The target was UPF0125 protein FCL42_09190, from Gammaproteobacteria.

Target sequence: MFKLDVVYALPDSATVIAVEAQEGDTIEQLVERSGIVQRHPEIDPKQNKVGIFSRQVKWDYQIQKGDRIEIYRPLIADPKEVRKRRAEQAKDKRS

Starting nanobody, numbered sequentially along the chain: QVQLVESVGGLVQPGDSLRLSCAASGPRFNLYAFAWFRQVPGKEREFVSHISWDGRTRYADSVEGRFTISRDSAKRTVYLQMNTLAPEDTAAYYCAAIPFGVPSMDEPEYYDSWGQGTLVTVSS

In silico complex, binder last:
Amino acid sequence: MFKLDVVYALPDSATVIAVEAQEGDTIEQLVERSGIVQRHPEIDPKQNKVGIFSRQVKWDYQIQKGDRIEIYRPLIADPKEVRKRRAEQAKDKRS
Amino acid sequence: QVQLVESVGGLVQPGDSLRLSCAASGPRFNLYAFAWFRQVPGKEREFVSHISWDGRTRYADSVEGRFTISRDSAKRTVYLQMNTLAPEDTAAYYCAAIPFGVPSMDEPEYYDSWGQGTLVTVSS
């Protein structure tokens, strides 16, 4: 058994969680085992791409010792809409 | 959030070398992946090079063997060494950054932070 990190990067933040792993474990199993989905419920194999050191792999990729699992945010087609939603959320907090 | 500032570019002759730098300010430099893109007016941004947070490098076919990307954590700086420059390398060069990495390194929309760009001109 060995430890590896599962990471999820957002525009303004990143979450890093260490998980105990064995060779042959899949990314899907380790993402679930890490608990990162409880912290970020939007994570979904149908919506998010995953990779190892900026190299996209499938969710059923079998990890190796030394790997770090990267969960990528979905591509946003219109950055203006993302900024608009954030501004509206910040306004609501202050009211 | 990381702020990026490219070095001054320049006007050079074919066959010359030039080194660009990209100073990155902000926390957690070591957790960012960096890339260089270039753009000729009227065209889309073109991928040039990528360096992962752990130092692995990748290059566009058009520059592989001539350009080298590197990073220096102590100076919080990313470099692009450009050798054997040709007129087709003339462009505005931009550095870009994203925490950790990207699934497709030639997709500009994945990168969160961008420099303002610096012009490199290779005379014809």
């Amino acid at each position: 058994m060995f430890k590896l990190d599962v990471v999820y990067a957002l525009p303004d933040s990143a979450t890093v969680i260490a998980v105990e792993a064995q060779e042959g474990d899949t990314i899907e199993q380790l993402v679930e085992r890490s608990g990162i989905v409880q912290r970020h419920p939007e994570i979904d194999p149908k919506q998010n791409k995953v990779g190892i050191f900026s190299r996209q792999v499938k969710w059923d990729y079998q990890i190796q010792k030394g790997d770090r699992i990267e969960i990528y945010r979905p591509l946003i087609a219109d950055p203006k809409e993302v900024r608009k939603r954030r501004a509206e959320q910040a306004k609501d907090k202050r009211s | 959030q990381v702020q990026l500032v490219e070095s001054v570019g320049g006007l050079v002759q074919p066959g010359d070398s030039l080194r660009l730098s990209c100073a990155a300010s902000g926390p957690r430099f070591n957790l960012y992946a960096f890339a260089w893109f270039r753009q000729v007016p009227g065209k889309e941004r073109e991928f040039v090079s990528h360096i992962s947070w752990d130092g692995r490098t990748r290059y566009a076919d058009s520059v592989e063997g001539r350009f080298t990307i590197s990073r220096d954590s102590a100076k919080r700086t990313v470099y692009l060494q450009m050798n054997t420059l040709a007129p087709e390398d003339t462009a505005a060069y931009y550095c870009a950054a994203i925490p950790f990495g990207v699934p497709s390194m030639d997709e500009p929309e994945y990168y969160d932070s961008w420099g303002q760009g610096t012009l490199v001109t290779v005379s014809s």

All structures and binding effects here were computed from modelled interfaces, and none was measured.

The replacement E107I, in the binder's CDR3, improved predicted affinity over the starting design. Neither glutamate nor isoleucine held a stable contact with the target. Elsewhere, binder Pro99 now packed against target Ala9, binder Phe100 reached target Tyr8, and binder Tyr110 hydrogen-bonded to target Lys49. The benefit was therefore probably indirect, through the way the loop settled. This mutant became the current lead.

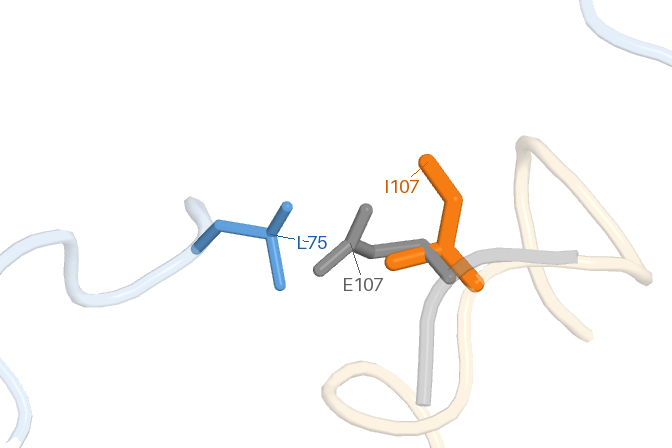
E107I is shown with target Leu75, with the old side chain in gray, the new one in orange and the target residue in blue. These views use one predicted model apiece and draw its polar contacts as dashes; the text goes by what most predictions agree on, which may be fewer bonds.

As I read the prediction, M105G was a large loss for binding. Binder Met105, in CDR3, had rested against target Ser54, and with glycine the complex could not be modelled reliably. Glycine both removes a side chain and frees the backbone, so a looser loop was one possible cause. The lead was kept.

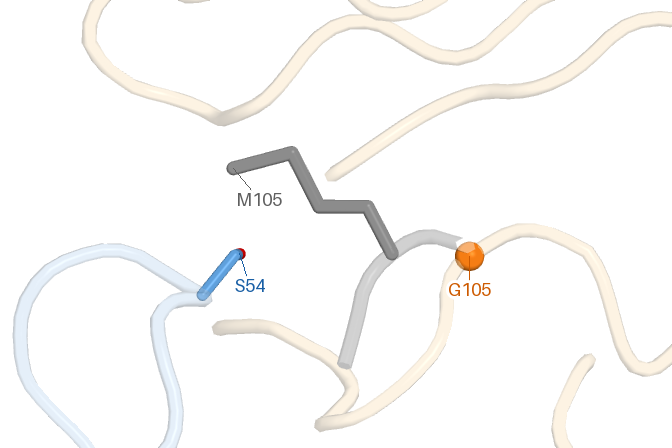
M105G is shown with target Ser54.

The predicted effect of F100Y on binding was unfavorable. In the current lead, Phe100 of CDR3 lay against target Val7, Tyr8, Ala9, Ala14, Val16 and Arg68, a mostly hydrophobic patch built largely from strands. The mutant's placement was uncertain, but a hydroxyl group may have been costly to bury there. Phenylalanine stayed.

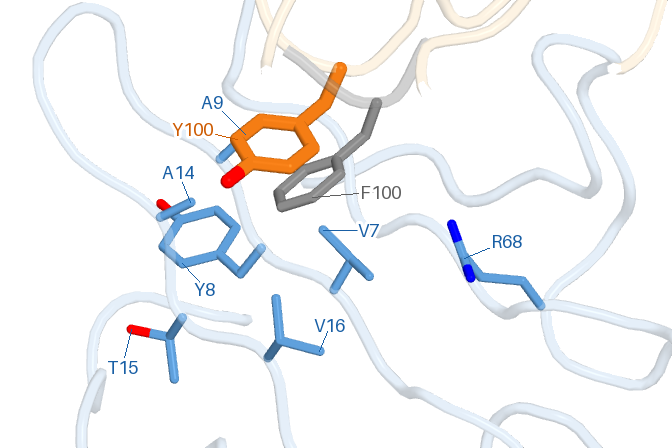
F100Y is shown among target Val7, Tyr8, Ala9, Ala14, Val16 and Arg68.

With P103R introduced, the computed affinity fell far below that of the current lead. Binder Pro103 had packed against target Lys49 and Tyr72, whereas arginine gave no dependable binding geometry. Proline may have braced CDR3, and a long, positive side chain would plausibly be unwelcome beside the target's lysine.

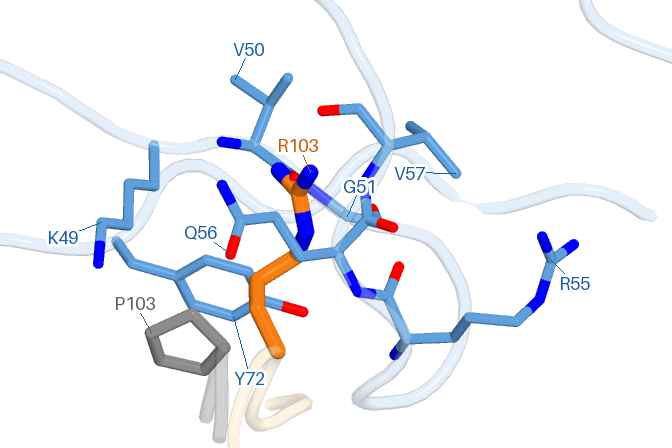
P103R is laid onto the earlier design's pose, with target residues including Lys49, Arg55, Gln56 and Tyr72.

For D54E, in CDR2, binding was expected to hold about level. Aspartate and glutamate both leaned on target Phe53, which suggested room for an extra methylene group but no advantage in having it. The lead retained Asp54.

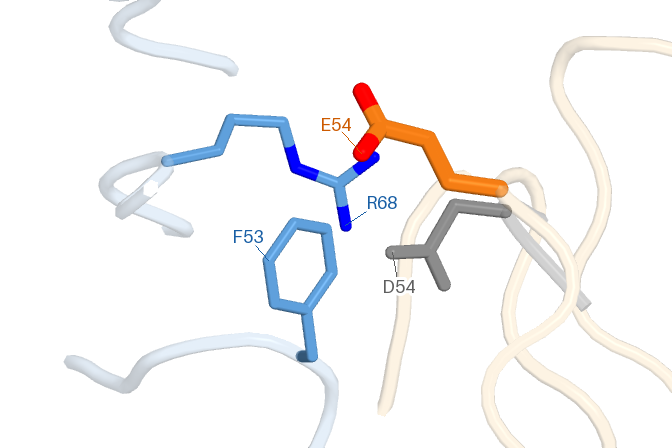
D54E is shown with target Phe53 and Arg68.

When D54F was introduced, the modelled complex was much weaker than the current lead's. An aromatic partner for target Phe53 might have seemed attractive, yet no trustworthy arrangement emerged to replace the aspartate's contact. Given that glutamate was tolerated, this binder position seemed to prefer an acidic or polar group to a bulky ring.

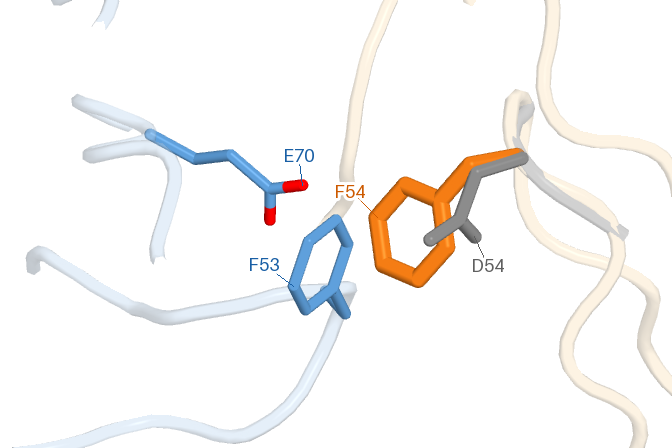
D54F is laid onto the earlier design's pose, beside target Phe53 and Glu70.

F100W brought a steep decline in predicted affinity from the current lead. Binder Phe100 had fitted the patch around target Val7, Ala9 and Val16, while the tryptophan mutant could not be placed with confidence. As with tyrosine, enlarging the side chain appeared to spoil a close fit.

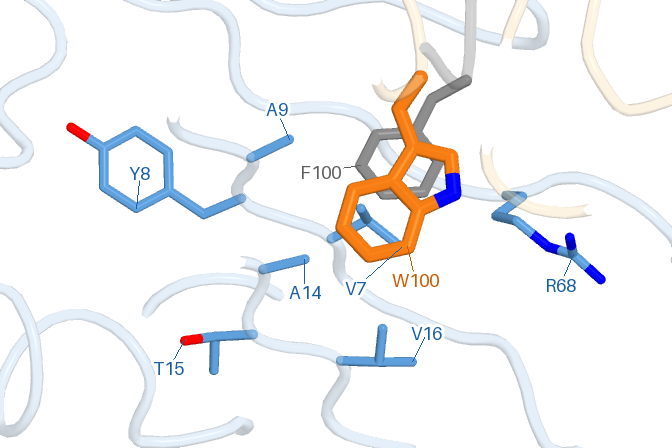
F100W is shown among target Val7, Tyr8, Ala9, Ala14, Val16 and Arg68.

By my reading, R28K was a predicted loss for binding, and it was set aside. Binder Arg28, in CDR1, had only grazed target Ala14, and lysine preserved its charge, yet the mutant's position on the target was uncertain. So faint a contact did not explain the result.

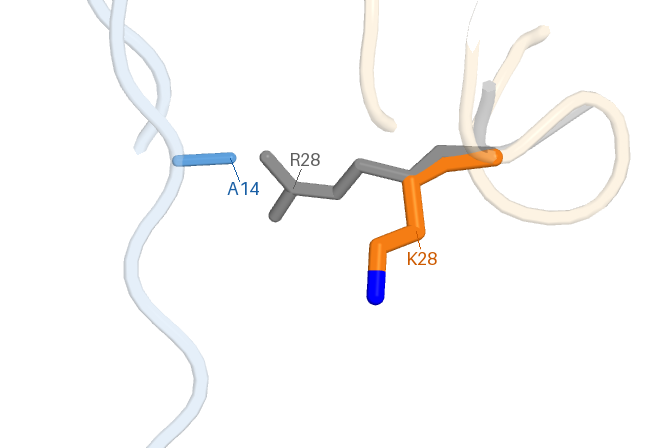
R28K is laid onto the earlier design's pose, near target Ala14.

The computed effect of W53S on binding was favorable. Binder Trp53, in CDR2, had packed against target Phe53 and Arg68 and hydrogen-bonded to target Glu70, whereas serine simply hydrogen-bonded to Arg68. Binder Phe100 now reached Glu70, and binder Asp106 formed a salt bridge with target Arg83. A like-charge approach between binder Arg58 and target Arg55 disappeared, as did binder Tyr110's hydrogen bond to target Lys49. The smaller residue perhaps let the rest of the interface seat better. The current lead now carried E107I+W53S.

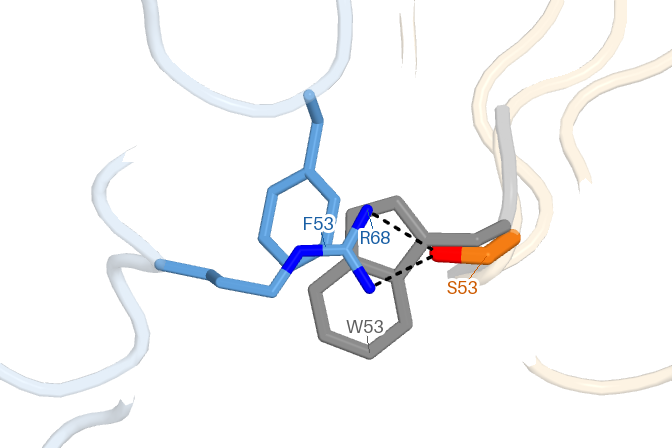
W53S is shown with target Phe53 and Arg68, with the old binder laid onto the new pose.

With P99L introduced in CDR3, predicted affinity rose sharply. Leucine touched target Ala9, as proline had, but the binder shifted. Binder Ser104 gained a hydrogen bond to target Gln89, and binder Glu109 a salt bridge to target Arg85, both on the target's helical stretch. In exchange, binder Asp106 and Ile107 left target Arg83 and Pro79, respectively, and binder Arg56 neared the similarly charged target Arg55. Leucine may have released a backbone constraint while still suiting the hydrophobic patch. E107I+W53S+P99L became the current lead.

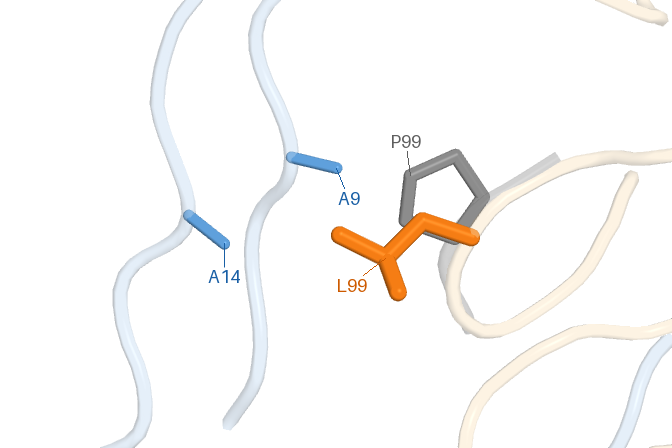
P99L is shown with target Ala9 and Ala14.

For F100W, made this time on the new lead, binding was expected to fall. Tryptophan kept the backbone hydrogen bond to target Arg68 and much of the packing, but no longer packed against target Tyr8 or Arg68. The hydrogen bond to target Gln89 and the salt bridge to target Arg85 were also lost. In both backgrounds, phenylalanine seemed the better size.

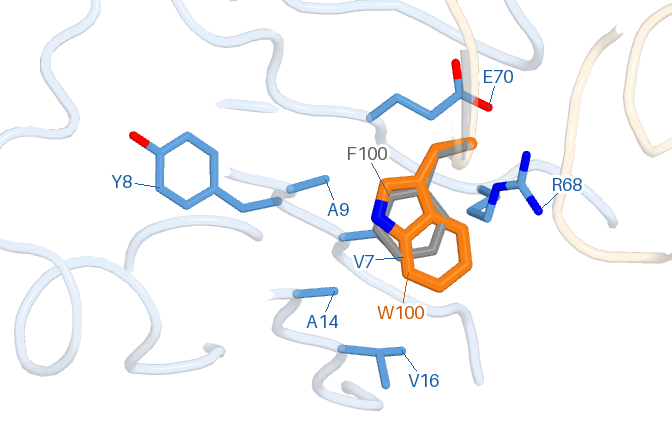
F100W is shown among target Val7, Tyr8, Ala9, Ala14, Val16, Arg68 and Glu70.

When S53Y was introduced, the predicted complex was far weaker than the current lead's. Tyrosine still hydrogen-bonded to target Arg68 and added packing against it and target Phe53. However, binder Ser52 lost its contact with Phe53, and binder Ser104 its hydrogen bond to target Gln89, although binder Arg56 did move clear of target Arg55. Like the original tryptophan, a large ring here apparently made local contacts at the expense of the wider fit.

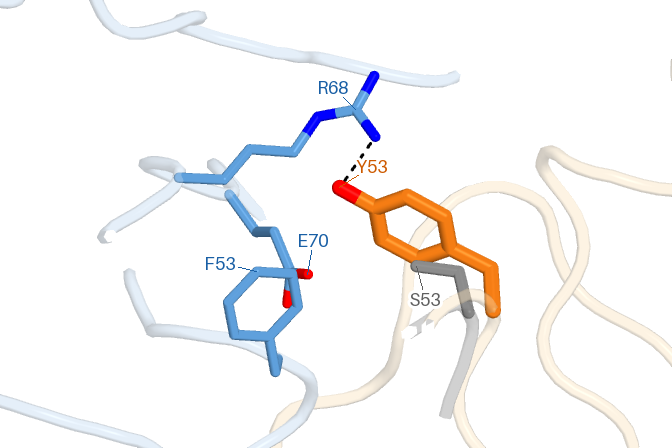
S53Y is shown with target Phe53, Arg68 and Glu70.

Y110V, in CDR3, caused a large decline in computed affinity from the current lead. Valine still met target Leu75, but the binder moved. Its CDR3 picked up contacts with target Pro79 and Arg83, while its His50 and Ser52 came away from target Ser54 and Phe53, respectively. The tyrosine's bulk probably supported an orientation in which both loops could engage.

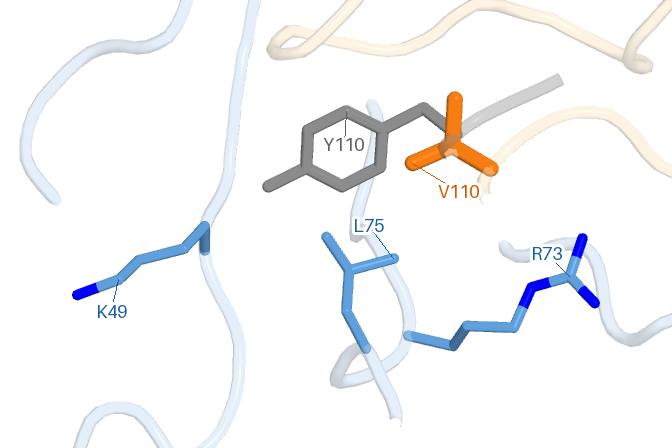
Y110V is shown with target Lys49, Arg73 and Leu75.

To my eye, M105S made little difference to predicted binding, and the lead kept methionine. Serine gave up the packing against target Ser54, binder Arg56 left target Phe53, and the hydrogen bond to target Gln89 went too. The methionine's contact thus looked dispensable. Glycine's earlier penalty more likely reflected backbone freedom, although that mutant had a different parent.

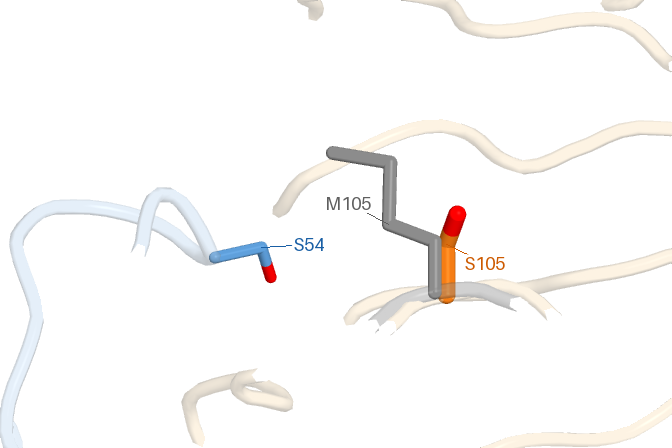
M105S is shown with target Ser54.

The modelled effect of V102Q on binding was unfavorable relative to the current lead. This CDR3 position retained its backbone hydrogen bond to target Ser54, but the binder was repositioned, separating its His50 and Ser52 from target Ser54 and Phe53. New hydrogen bonds, from binder Arg56 to the backbone of target Phe53 and from the backbone of binder Tyr110 to target Arg73, evidently did not compensate. A longer, polar side chain may have disturbed the loop's seating.

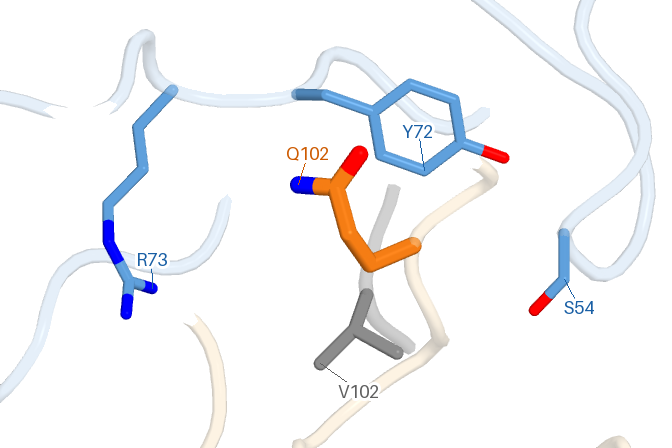
V102Q is shown with target Ser54, Tyr72 and Arg73.

With V102F introduced, predicted affinity fell steeply. Phenylalanine reached target Tyr72 and Leu75 but lost the backbone hydrogen bond to target Ser54. The binder again shifted, breaking the same His50 and Ser52 contacts. Since both a polar and a nonpolar enlargement did this, valine's compactness was probably what mattered, and it stayed.

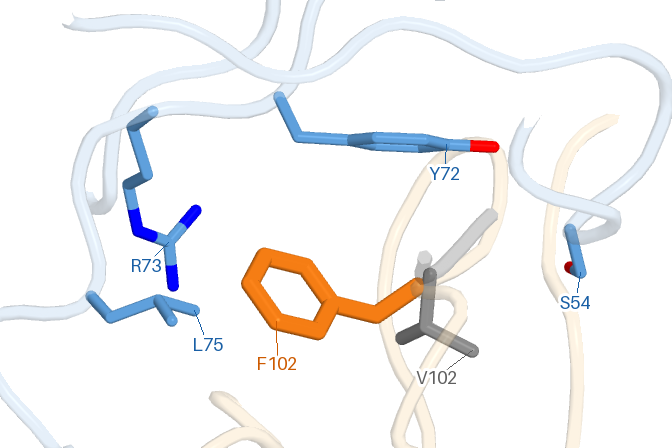
V102F is shown with target Ser54, Tyr72, Arg73 and Leu75.

For R58Q, in CDR2, binding was expected to remain about the same. Binder Arg58 had hydrogen-bonded to the target's terminal Ser95, whereas glutamine found no lasting partner. The hydrogen bond to target Gln89 and the salt bridge to target Arg85 vanished as well, suggesting that these polar links contributed little on balance. The replacement was not carried forward.

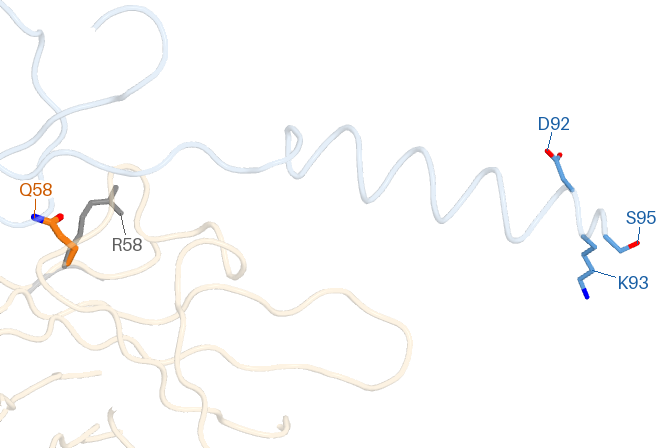
R58Q is shown with target Asp92, Lys93 and Ser95.

The best design overall was E107I+W53S+P99L, which had a confidently modelled interface and was predicted to bind far better than the starting nanobody.

Final sequence: QVQLVESVGGLVQPGDSLRLSCAASGPRFNLYAFAWFRQVPGKEREFVSHISSDGRTRYADSVEGRFTISRDSAKRTVYLQMNTLAPEDTAAYYCAAILFGVPSMDIPEYYDSWGQGTLVTVSS

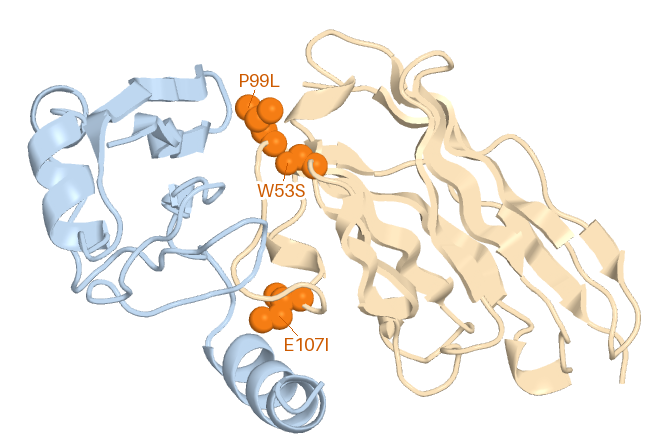
The whole final complex is shown with the target in pale blue, the binder in pale orange and the side chains that differ from the start as orange spheres.

Against this target, the predictions favored a closely fitted hydrophobic CDR3. Binder Phe100 covered the patch around target Val7, Tyr8, Ala9, Ala14 and Val16, with leucine preferred to proline beside it at 99. The binder also did best with compact Val102 bonding through its backbone to target Ser54, Pro103 against target Lys49 and Tyr72, and the large ring of Tyr110 on target Leu75. Isoleucine was preferred to glutamate at binder position 107, and ended up against target Arg85.

In CDR2, the predictions favored a small serine at 53, hydrogen-bonded to target Arg68, and either acidic residue at 54, with binder His50 and Ser52 remaining against target Ser54 and Phe53. Binder positions 58 and 105 were more forgiving, accepting glutamine and serine, respectively.

The predictions disfavored aromatic rings at binder positions 53 and 54, larger side chains at 100 and 102, arginine at 103, glycine at 105, valine at 110 and, for unclear reasons, lysine at 28. Extra local contacts tended not to pay when they drew CDR2 away from the target's Phe53–Ser54 loop.